# Side-chain swaps in a minibinder against an Rrf2 family regulator

Target, an Rrf2 family transcriptional regulator from Roizmanbacteria bacterium: MFTINNKSDYALLLVSHISSKKEFIPLSRLVVETKLPKRFIARIAADLARNGILESKEGKDGGYRLMKSLSKISLFDFLRVFEKDLRLVKCQISGYQCDFNRLCTHKNQLRQKIAGIFVNQLTNWTLQDLIKN

Starting binder, 85 residues: SDEEIKKEIKKELVEELKIKPKKVNVEIEEGYLFIFTLSPIEKLEKLFKRIGKKYGKYIPGINVISFSFKGFQPISMAIIEIKKQ

Backbone model:
């Protein structure tokens, strides 16, 4: 089993919480309502806004809002904000990585192909698809 | 053929997991079978072992990658080497 970066966990919870709202939500209210670590929320919200997932507004009526619906945010575009080496992560799972290191004659080419297949699938899924049924 | 295998496996997974077809994908590349699902790994272990026996080399501890998020569907992937005979 692979563990996602703590920022990605917090970011998904934050986006999910914001998605239930229509108005801009100030940072102070997000901290209270989500009970997530304040300094991580501030950085995560800023990073998401910088990457076009959240919309930010300054002023007393400002805060953060979803730029677009969860069904229009690809899982890849979301994860890559905080996960720089998604391709390498797939190849570094202990059991999987060990088998490929011994079995693959051209390990870098196979790893890149596998990472590409994974990235393509993450691009085809959206944050809405992660909602439990 | 590869396309027939992918279609059959996807149909089986959709039916067994009772999930939307969009939440399942199957790829075959470089002699490996890749199975992607938005389903908990606990539901998948027996299915992946059965599929591995039917279409490829069964390996104890089939290579499974799972990403878990609090309150959301996990991302699960299995990679199975296809047996050539």
């Amino acid at each position: 089993m692979f563990t996602i970066n703590n920022k990605s966990d917090y970011a998904l919870l934050l986006v999910s919480h914001i998605s239930s709202k229509k108005e801009f939500i100030p940072l102070s209210r997000l901290v209270v309502e989500t009970k997530l670590p304040k300094r991580f929320i501030a950085r995560i919200a800023a990073d998401l806004a910088r990457n076009g997932i959240l919309e930010s507004k300054e002023g007393k009526d400002g805060g953060y809002r979803l730029m677009k619906s969860l069904s229009k945010i690809s899982l890849f575009d979301f994860l890559r904000v905080f996960e720089k080496d998604l391709r390498l992560v797939k190849c570094q799972i202990s059991g999987y990585q060990c088998d490929f290191n011994r079995l693959c004659t051209h390990k870098n080419q196979l790893r890149q192909k596998i990472a590409g297949i994974f990235v393509n699938q993450l691009t085809n899924w959206t944050l809405q698809d992660l909602i439990k049924n | 053929s590869d396309e027939e295998i992918k279609k059959e496996i996807k149909k089986e997974l959709v039916e067994e997991l009772k999930i939307k077809p969009k939440k399942v994908n199957v790829e075959i590349e470089e002699g490996y079978l890749f199975i992607f699902t938005l389903s908990p790994i606990e539901k998948l272990e027996k299915l992946f072992k059965r599929i591995g026996k039917k279409y490829g080399k069964y390996i104890p501890g089939i290579n499974v990658i799972s990403f878990s998020f609090k309150g959301f569907q996990p991302i699960s992937m299995a990679i199975i080497e296809i047996k050539k005979q």

The site is a largely hydrophobic face formed by the target's N-terminal region and its C-terminal helix and tail. The binder covers it with four strands and their loops. All structures and binding effects here are computed, not measured. Swaps are always in the binder, and each variant is compared with the working design, initially the starting sequence.

## Beside the target's tail

Leu38Lys, Gln73Glu, Ile75Val and Met77Gln together give a much poorer predicted binder, and the starting design stays. No reliable pose emerges. Leu38 and Ile75 both lie against target Trp125, so adding charge and trimming carbon there may be costly, but the swaps cannot be separated.

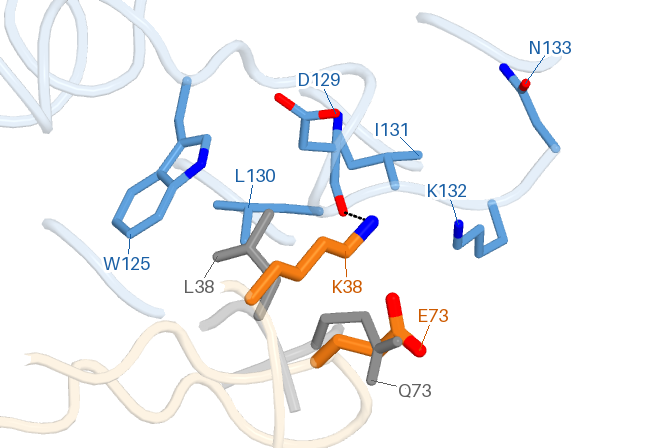
Leu38Lys and Gln73Glu near target Trp125, Asp129 and Leu130, with old side chains gray, new ones orange and target residues blue. Dashes in these pictures mark polar contacts in a single prediction; the discussion ignores those that don't recur across predictions.

Gln73Asn alone makes predicted binding stronger and enters the working design. Gln73 had a backbone hydrogen bond with target Leu130, while the shorter Asn only grazes the tail. Binder Lys23, however, trades its hydrogen bond to the target's Ile131 backbone for bonds at Asp129 and Lys132, so the benefit may be indirect.

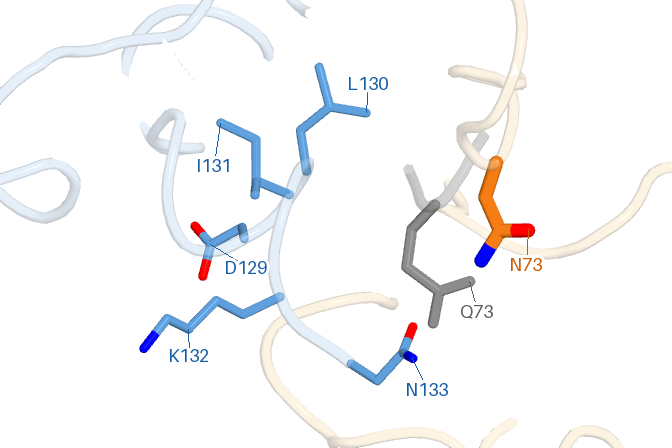
Gln73Asn beside target residues Asp129 to Asn133.

## The central strands and adjoining loops

With Phe36Leu, Ile65Met, Ser68Thr and Pro74Asn, predicted binding is stronger, and all four carry forward. On strand 2, Leu36 keeps target Ile117, Phe118 and Gln121 but gives up Trp125. On strand 3, Met65 moves from target Phe2 to Val89. Thr68 and Asn74 hardly engage, while binder Asn73 gains a hydrogen bond to the target's Asp129 backbone. No single swap can take the credit.

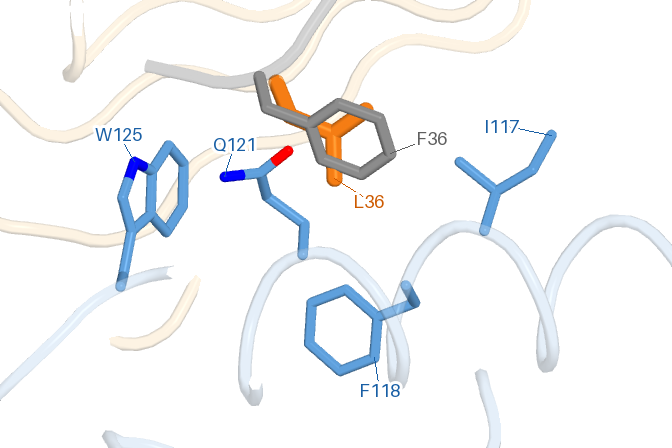
Phe36Leu with target Ile117, Phe118, Gln121 and Trp125.

Leu36Trp, Pro60Ala, Met65Ile and Phe67Tyr yield a far poorer predicted binder, which is dropped. Trp36 reaches target Trp125, Ile65 returns to Phe2, and Tyr67 exchanges Leu86 for Phe2. Ala60 remains off the interface. Binder Phe34 and Met77 lose contact with target Ile117 and Phe118, respectively, perhaps because the larger rings crowd the sheet.

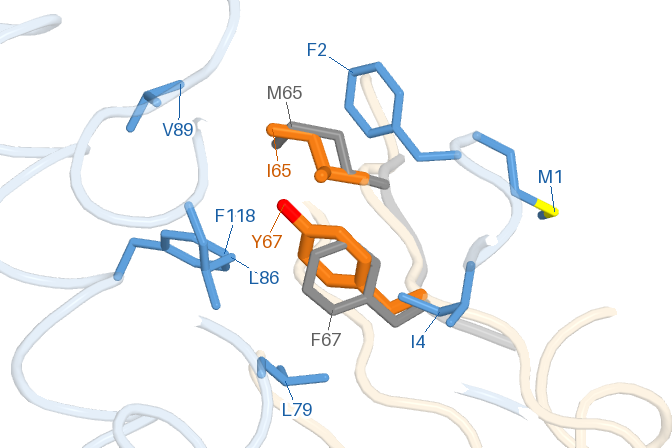
Phe67Tyr and Met65Ile near target Phe2, Ile4, Leu86, Val89 and Phe118.

Pro40Lys leaves predicted binding about the same and is not kept. Either residue only brushes target Asn133, suggesting that this loop position adds little directly.

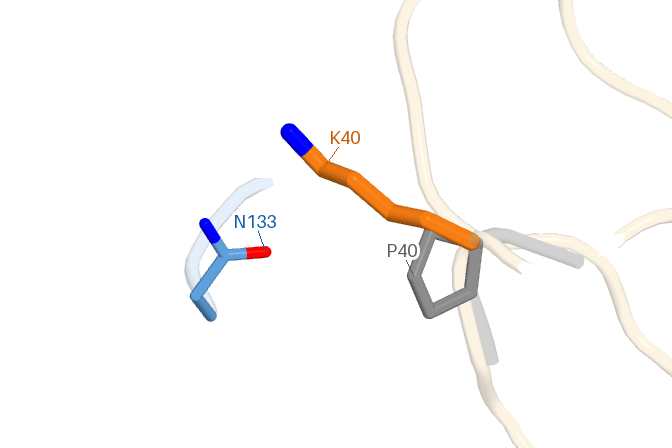
Pro40Lys beside target Asn133.

Phe67Ile also makes little difference to predicted binding, so Phe stays. The ring touches target Ile4, Leu86 and Phe118, whereas Ile touches Phe2 and Ile4. This hydrophobic patch apparently does not require an aromatic partner.

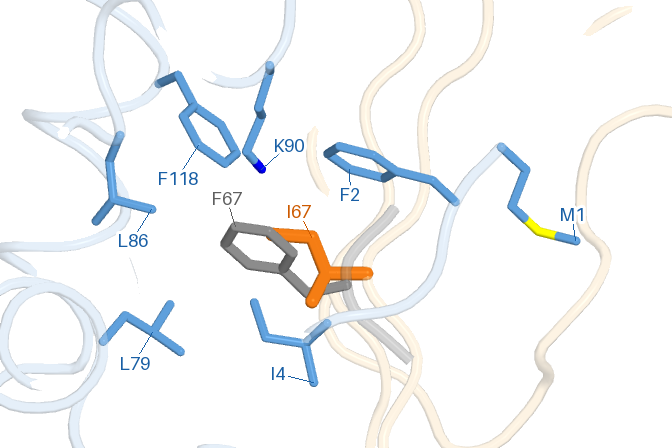
Phe67Ile near target Phe2, Ile4, Leu86 and Phe118.

## Along the target's C-terminal helix

Predicted binding is weaker with Glu29Pro, Phe34His, Phe67Trp and Asn73Arg, and the set is discarded. Pro29 touches more of the helix but forfeits the salt bridge to target Lys113. His34 puts a more polar ring against target Ile114 and Ile117, and Trp67 trades Leu86 for Phe2. Arg73 loses Asn's hydrogen bonds to the tail backbone. The lost polar links are plausible contributors.

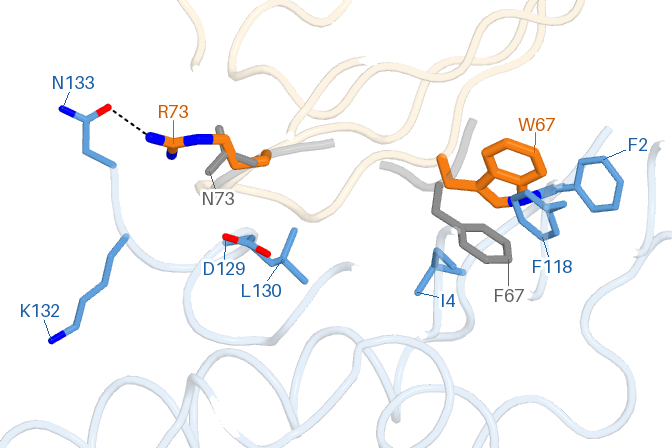
Asn73Arg and Phe67Trp with target Phe2, Ile4, Phe118, Asp129, Leu130 and Lys132.

Lys23Leu, Phe34Leu, Leu36Phe and Pro60Val make a poorer predicted binder and are left behind. Leu34 keeps its helix partners, Phe36 regains target Trp125, and Val60 has no steady contact. Leu23 lacks the amine that bonded to the backbone of target Asp129 and Lys132, and binder Asn73 loses tail hydrogen bonds too. The added hydrophobic contact seemingly does not compensate.

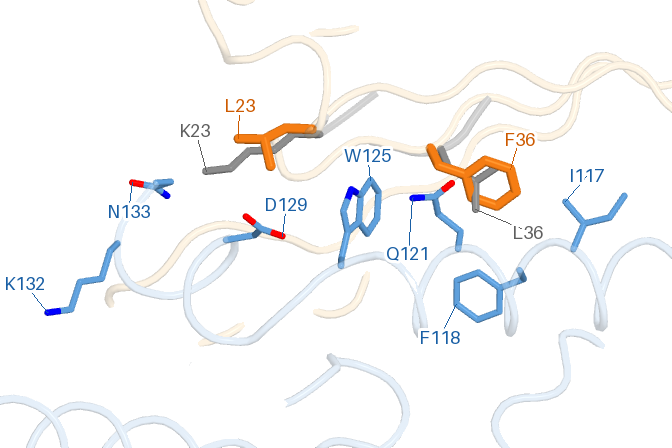
Leu36Phe and Lys23Leu with target Ile117, Phe118, Trp125, Asp129 and Lys132.

Lys22Asn, Glu30Ser, Tyr32Phe and Met65Phe leave predicted binding essentially level, and the working design stands. Asn22 replaces a salt bridge to target Asp129 with a hydrogen bond, while Ser30 stays peripheral. Phe32 adds target Leu103, and Phe65 leaves Val89 for Phe2, Leu88 and Phe118. These positions may be tolerant, or gains and losses may cancel.

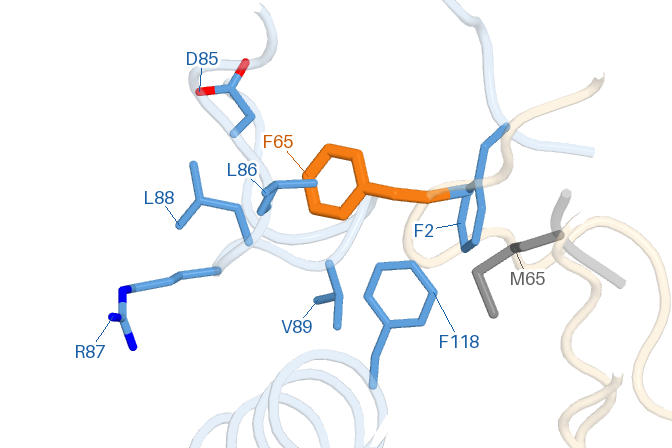
Met65Phe near target Phe2, Leu88, Val89 and Phe118, with the old binder overlaid on the new pose.

## Around target Trp125 and Leu75

Combining Lys22Ala, Tyr32Phe, Thr37Ile and Leu38Gln makes predicted binding much weaker, so none is adopted. Phe32 retains target Leu110, and Ile37 only skims Trp125. Ala22 loses the Asp129 salt bridge, and binder Lys23 loses its tail hydrogen bonds. Gln38 keeps only Trp125, where Leu also reached target Leu75, Asp129 and Leu130. A polar amide probably suits that oily niche badly, though it is not tested alone.

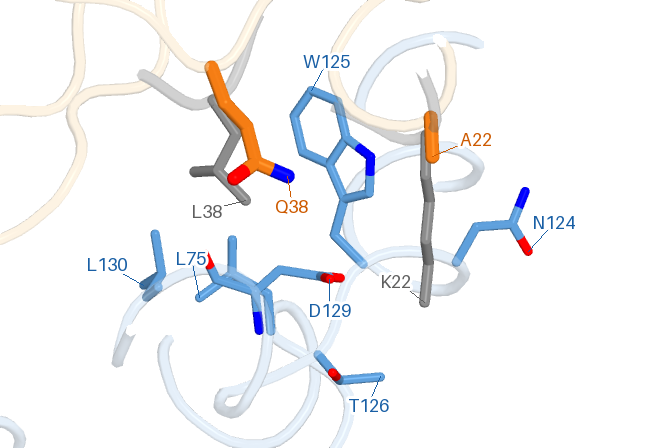
Leu38Gln and Lys22Ala with target Leu75, Trp125, Asp129 and Leu130.

Ile75Ala is a poorer predicted binder, and Ile stays. From strand 4, Ile reaches target Leu75, Phe118 and Leu122, while Ala merely grazes Trp125. A methyl group is probably too small to fill this hydrophobic space.

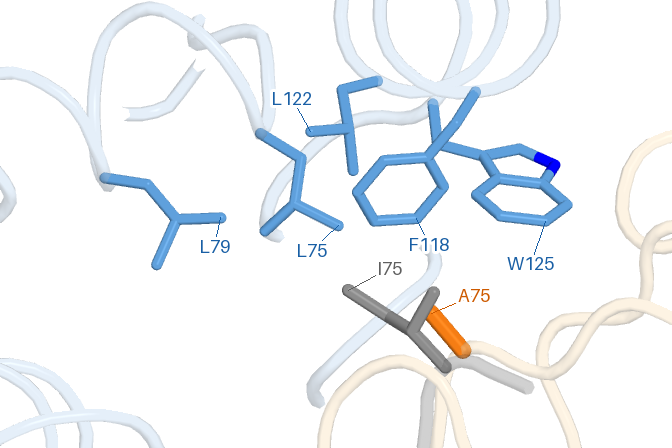
Ile75Ala among target Leu75, Phe118, Leu122 and Trp125.

Leu38Ile has about the same predicted binding and is not taken forward. Ile keeps target Trp125 and Asp129 but loses Leu75 and Leu130, while binder Leu36 picks up Trp125. A similarly sized hydrophobe seems acceptable even with a different fit.

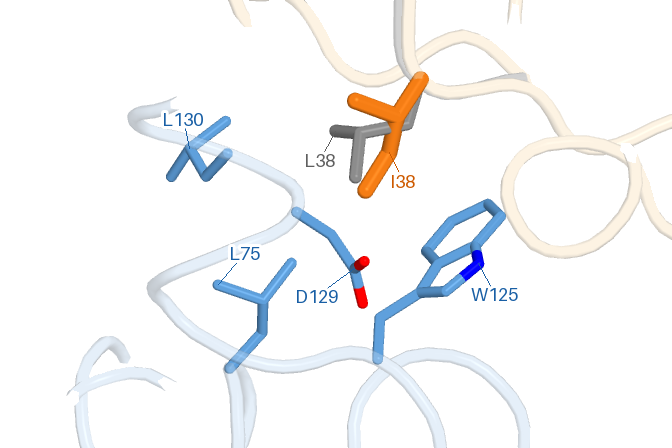
Leu38Ile with target Leu75, Trp125, Asp129 and Leu130.

## Strand 2 and the flanking loops

Lys20Phe, Phe34His, Leu36Ala and Thr68Glu weaken predicted binding and are set aside. Phe20 settles against target Asn133, His34 keeps Ile114 and Ile117, and Glu68 remains marginal. Ala36 touches Trp125 but abandons target Ile117, Phe118 and Gln121. Reduced hydrophobic coverage of the helix is a reasonable suspect.

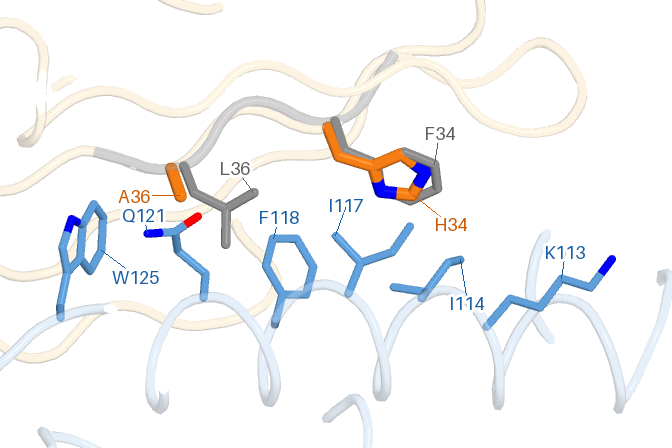
Phe34His and Leu36Ala against target Ile114, Ile117, Phe118, Gln121 and Trp125.

Tyr32Thr, Leu38Met, Phe72Ser and Asn73Lys produce a much poorer predicted binder, leaving the working design unchanged. Met38 preserves Leu's partners, and Lys73 still bonds to the tail backbone, now at target Leu130 and Ile131. Thr32 loses target Leu110, and Ser72 gives up Leu12, Leu13, Ser16 and Ile131. Removing the two rings likely matters most, since small polar groups cannot cover the same surface.

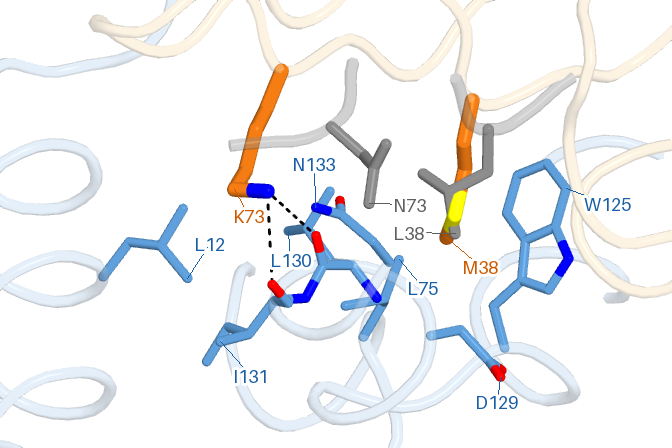
Asn73Lys and Leu38Met with target Leu75, Trp125, Asp129, Leu130 and Ile131.

With Leu36Lys alone, predicted binding is far weaker, and Leu stays. The model finds no dependable placement for the binder. Leu sits against target Ile117, Phe118 and Gln121, where a lysine would probably bury its charge without an acidic partner.

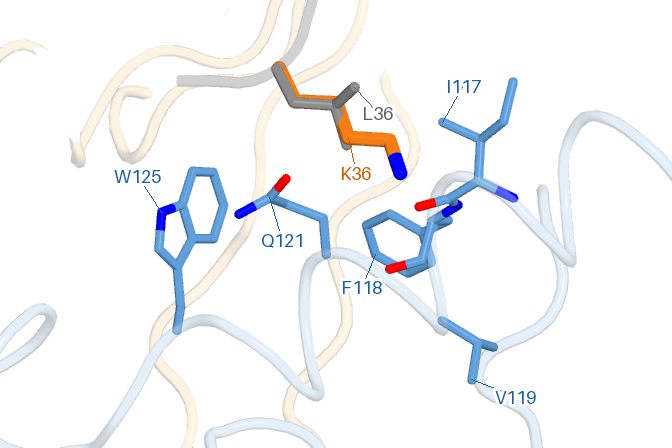
Leu36Lys near target Ile117, Phe118 and Gln121, with the variant overlaid on the earlier design's pose.

Phe34Gln, Pro40Glu, Phe69Pro and Ile79Glu give much weaker predicted binding and are not retained. The pose shifts. Gln34 loses target Ile117, Glu79 loses Ile114, and Glu40 has no steady partner. Phe69 spanned target Ile4, Ser8, Leu12, Leu79 and Leu130, of which Pro keeps only Leu130. Stripping several hydrophobic contacts at once plausibly explains the result.

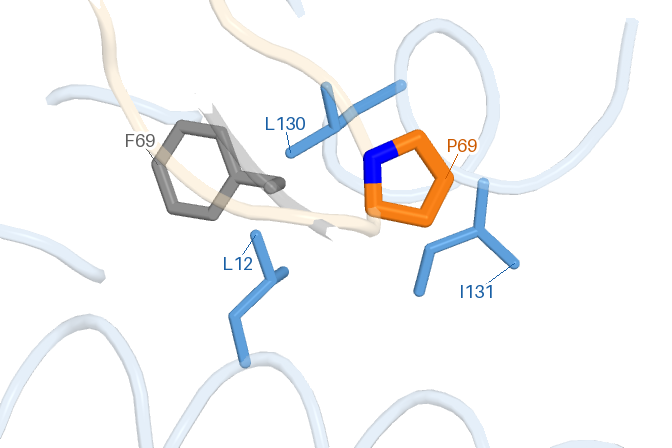
Phe69Pro near target Leu12, Leu130 and Ile131, with the old binder overlaid on the new pose.

## The whole interface

The best design carries Phe36Leu, Ile65Met, Ser68Thr, Gln73Asn and Pro74Asn. It is a far better predicted binder than the start, with a confidently modelled interface.

Final binder: SDEEIKKEIKKELVEELKIKPKKVNVEIEEGYLFILTLSPIEKLEKLFKRIGKKYGKYIPGINVMSFTFKGFNNISMAIIEIKKQ

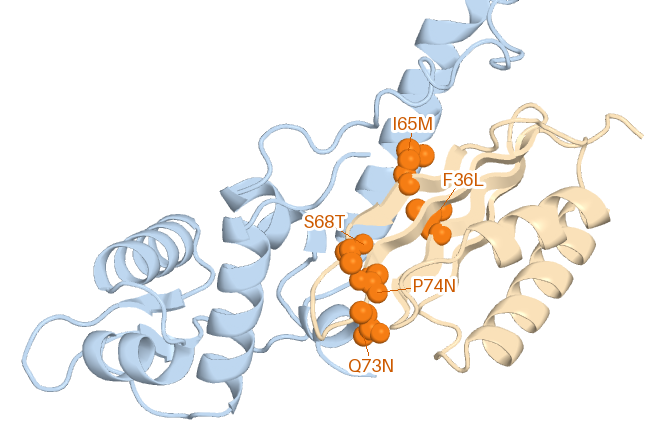
The final complex, with the target pale blue, the binder pale orange and side chains that differ from the start as orange spheres.

The predictions favor a hydrophobic center with polar links at its edge. Single swaps give the clearest guidance: binder position 36 should avoid lysine against target Ile117 and Phe118, with Leu the best-supported choice, and position 75 needs more bulk than Ala. Position 38 accepts Leu or Ile beside target Trp125, and position 67 accepts Phe or Ile beside Ile4. At position 73, along the target's tail, Asn is preferred to Gln.

Grouped swaps suggest, less firmly, keeping binder Phe69 and Phe72 against the target's N-terminal helix, and Tyr32, Phe34 and Ile79 against its C-terminal helix. They also favor keeping binder Lys23 and Asn73 for hydrogen bonds to the tail backbone, and Glu29 opposite target Lys113. The main things to avoid are charged or polar groups in the hydrophobic center, shrinking its large side chains, and adding bulk at the expense of the tail's hydrogen bonds.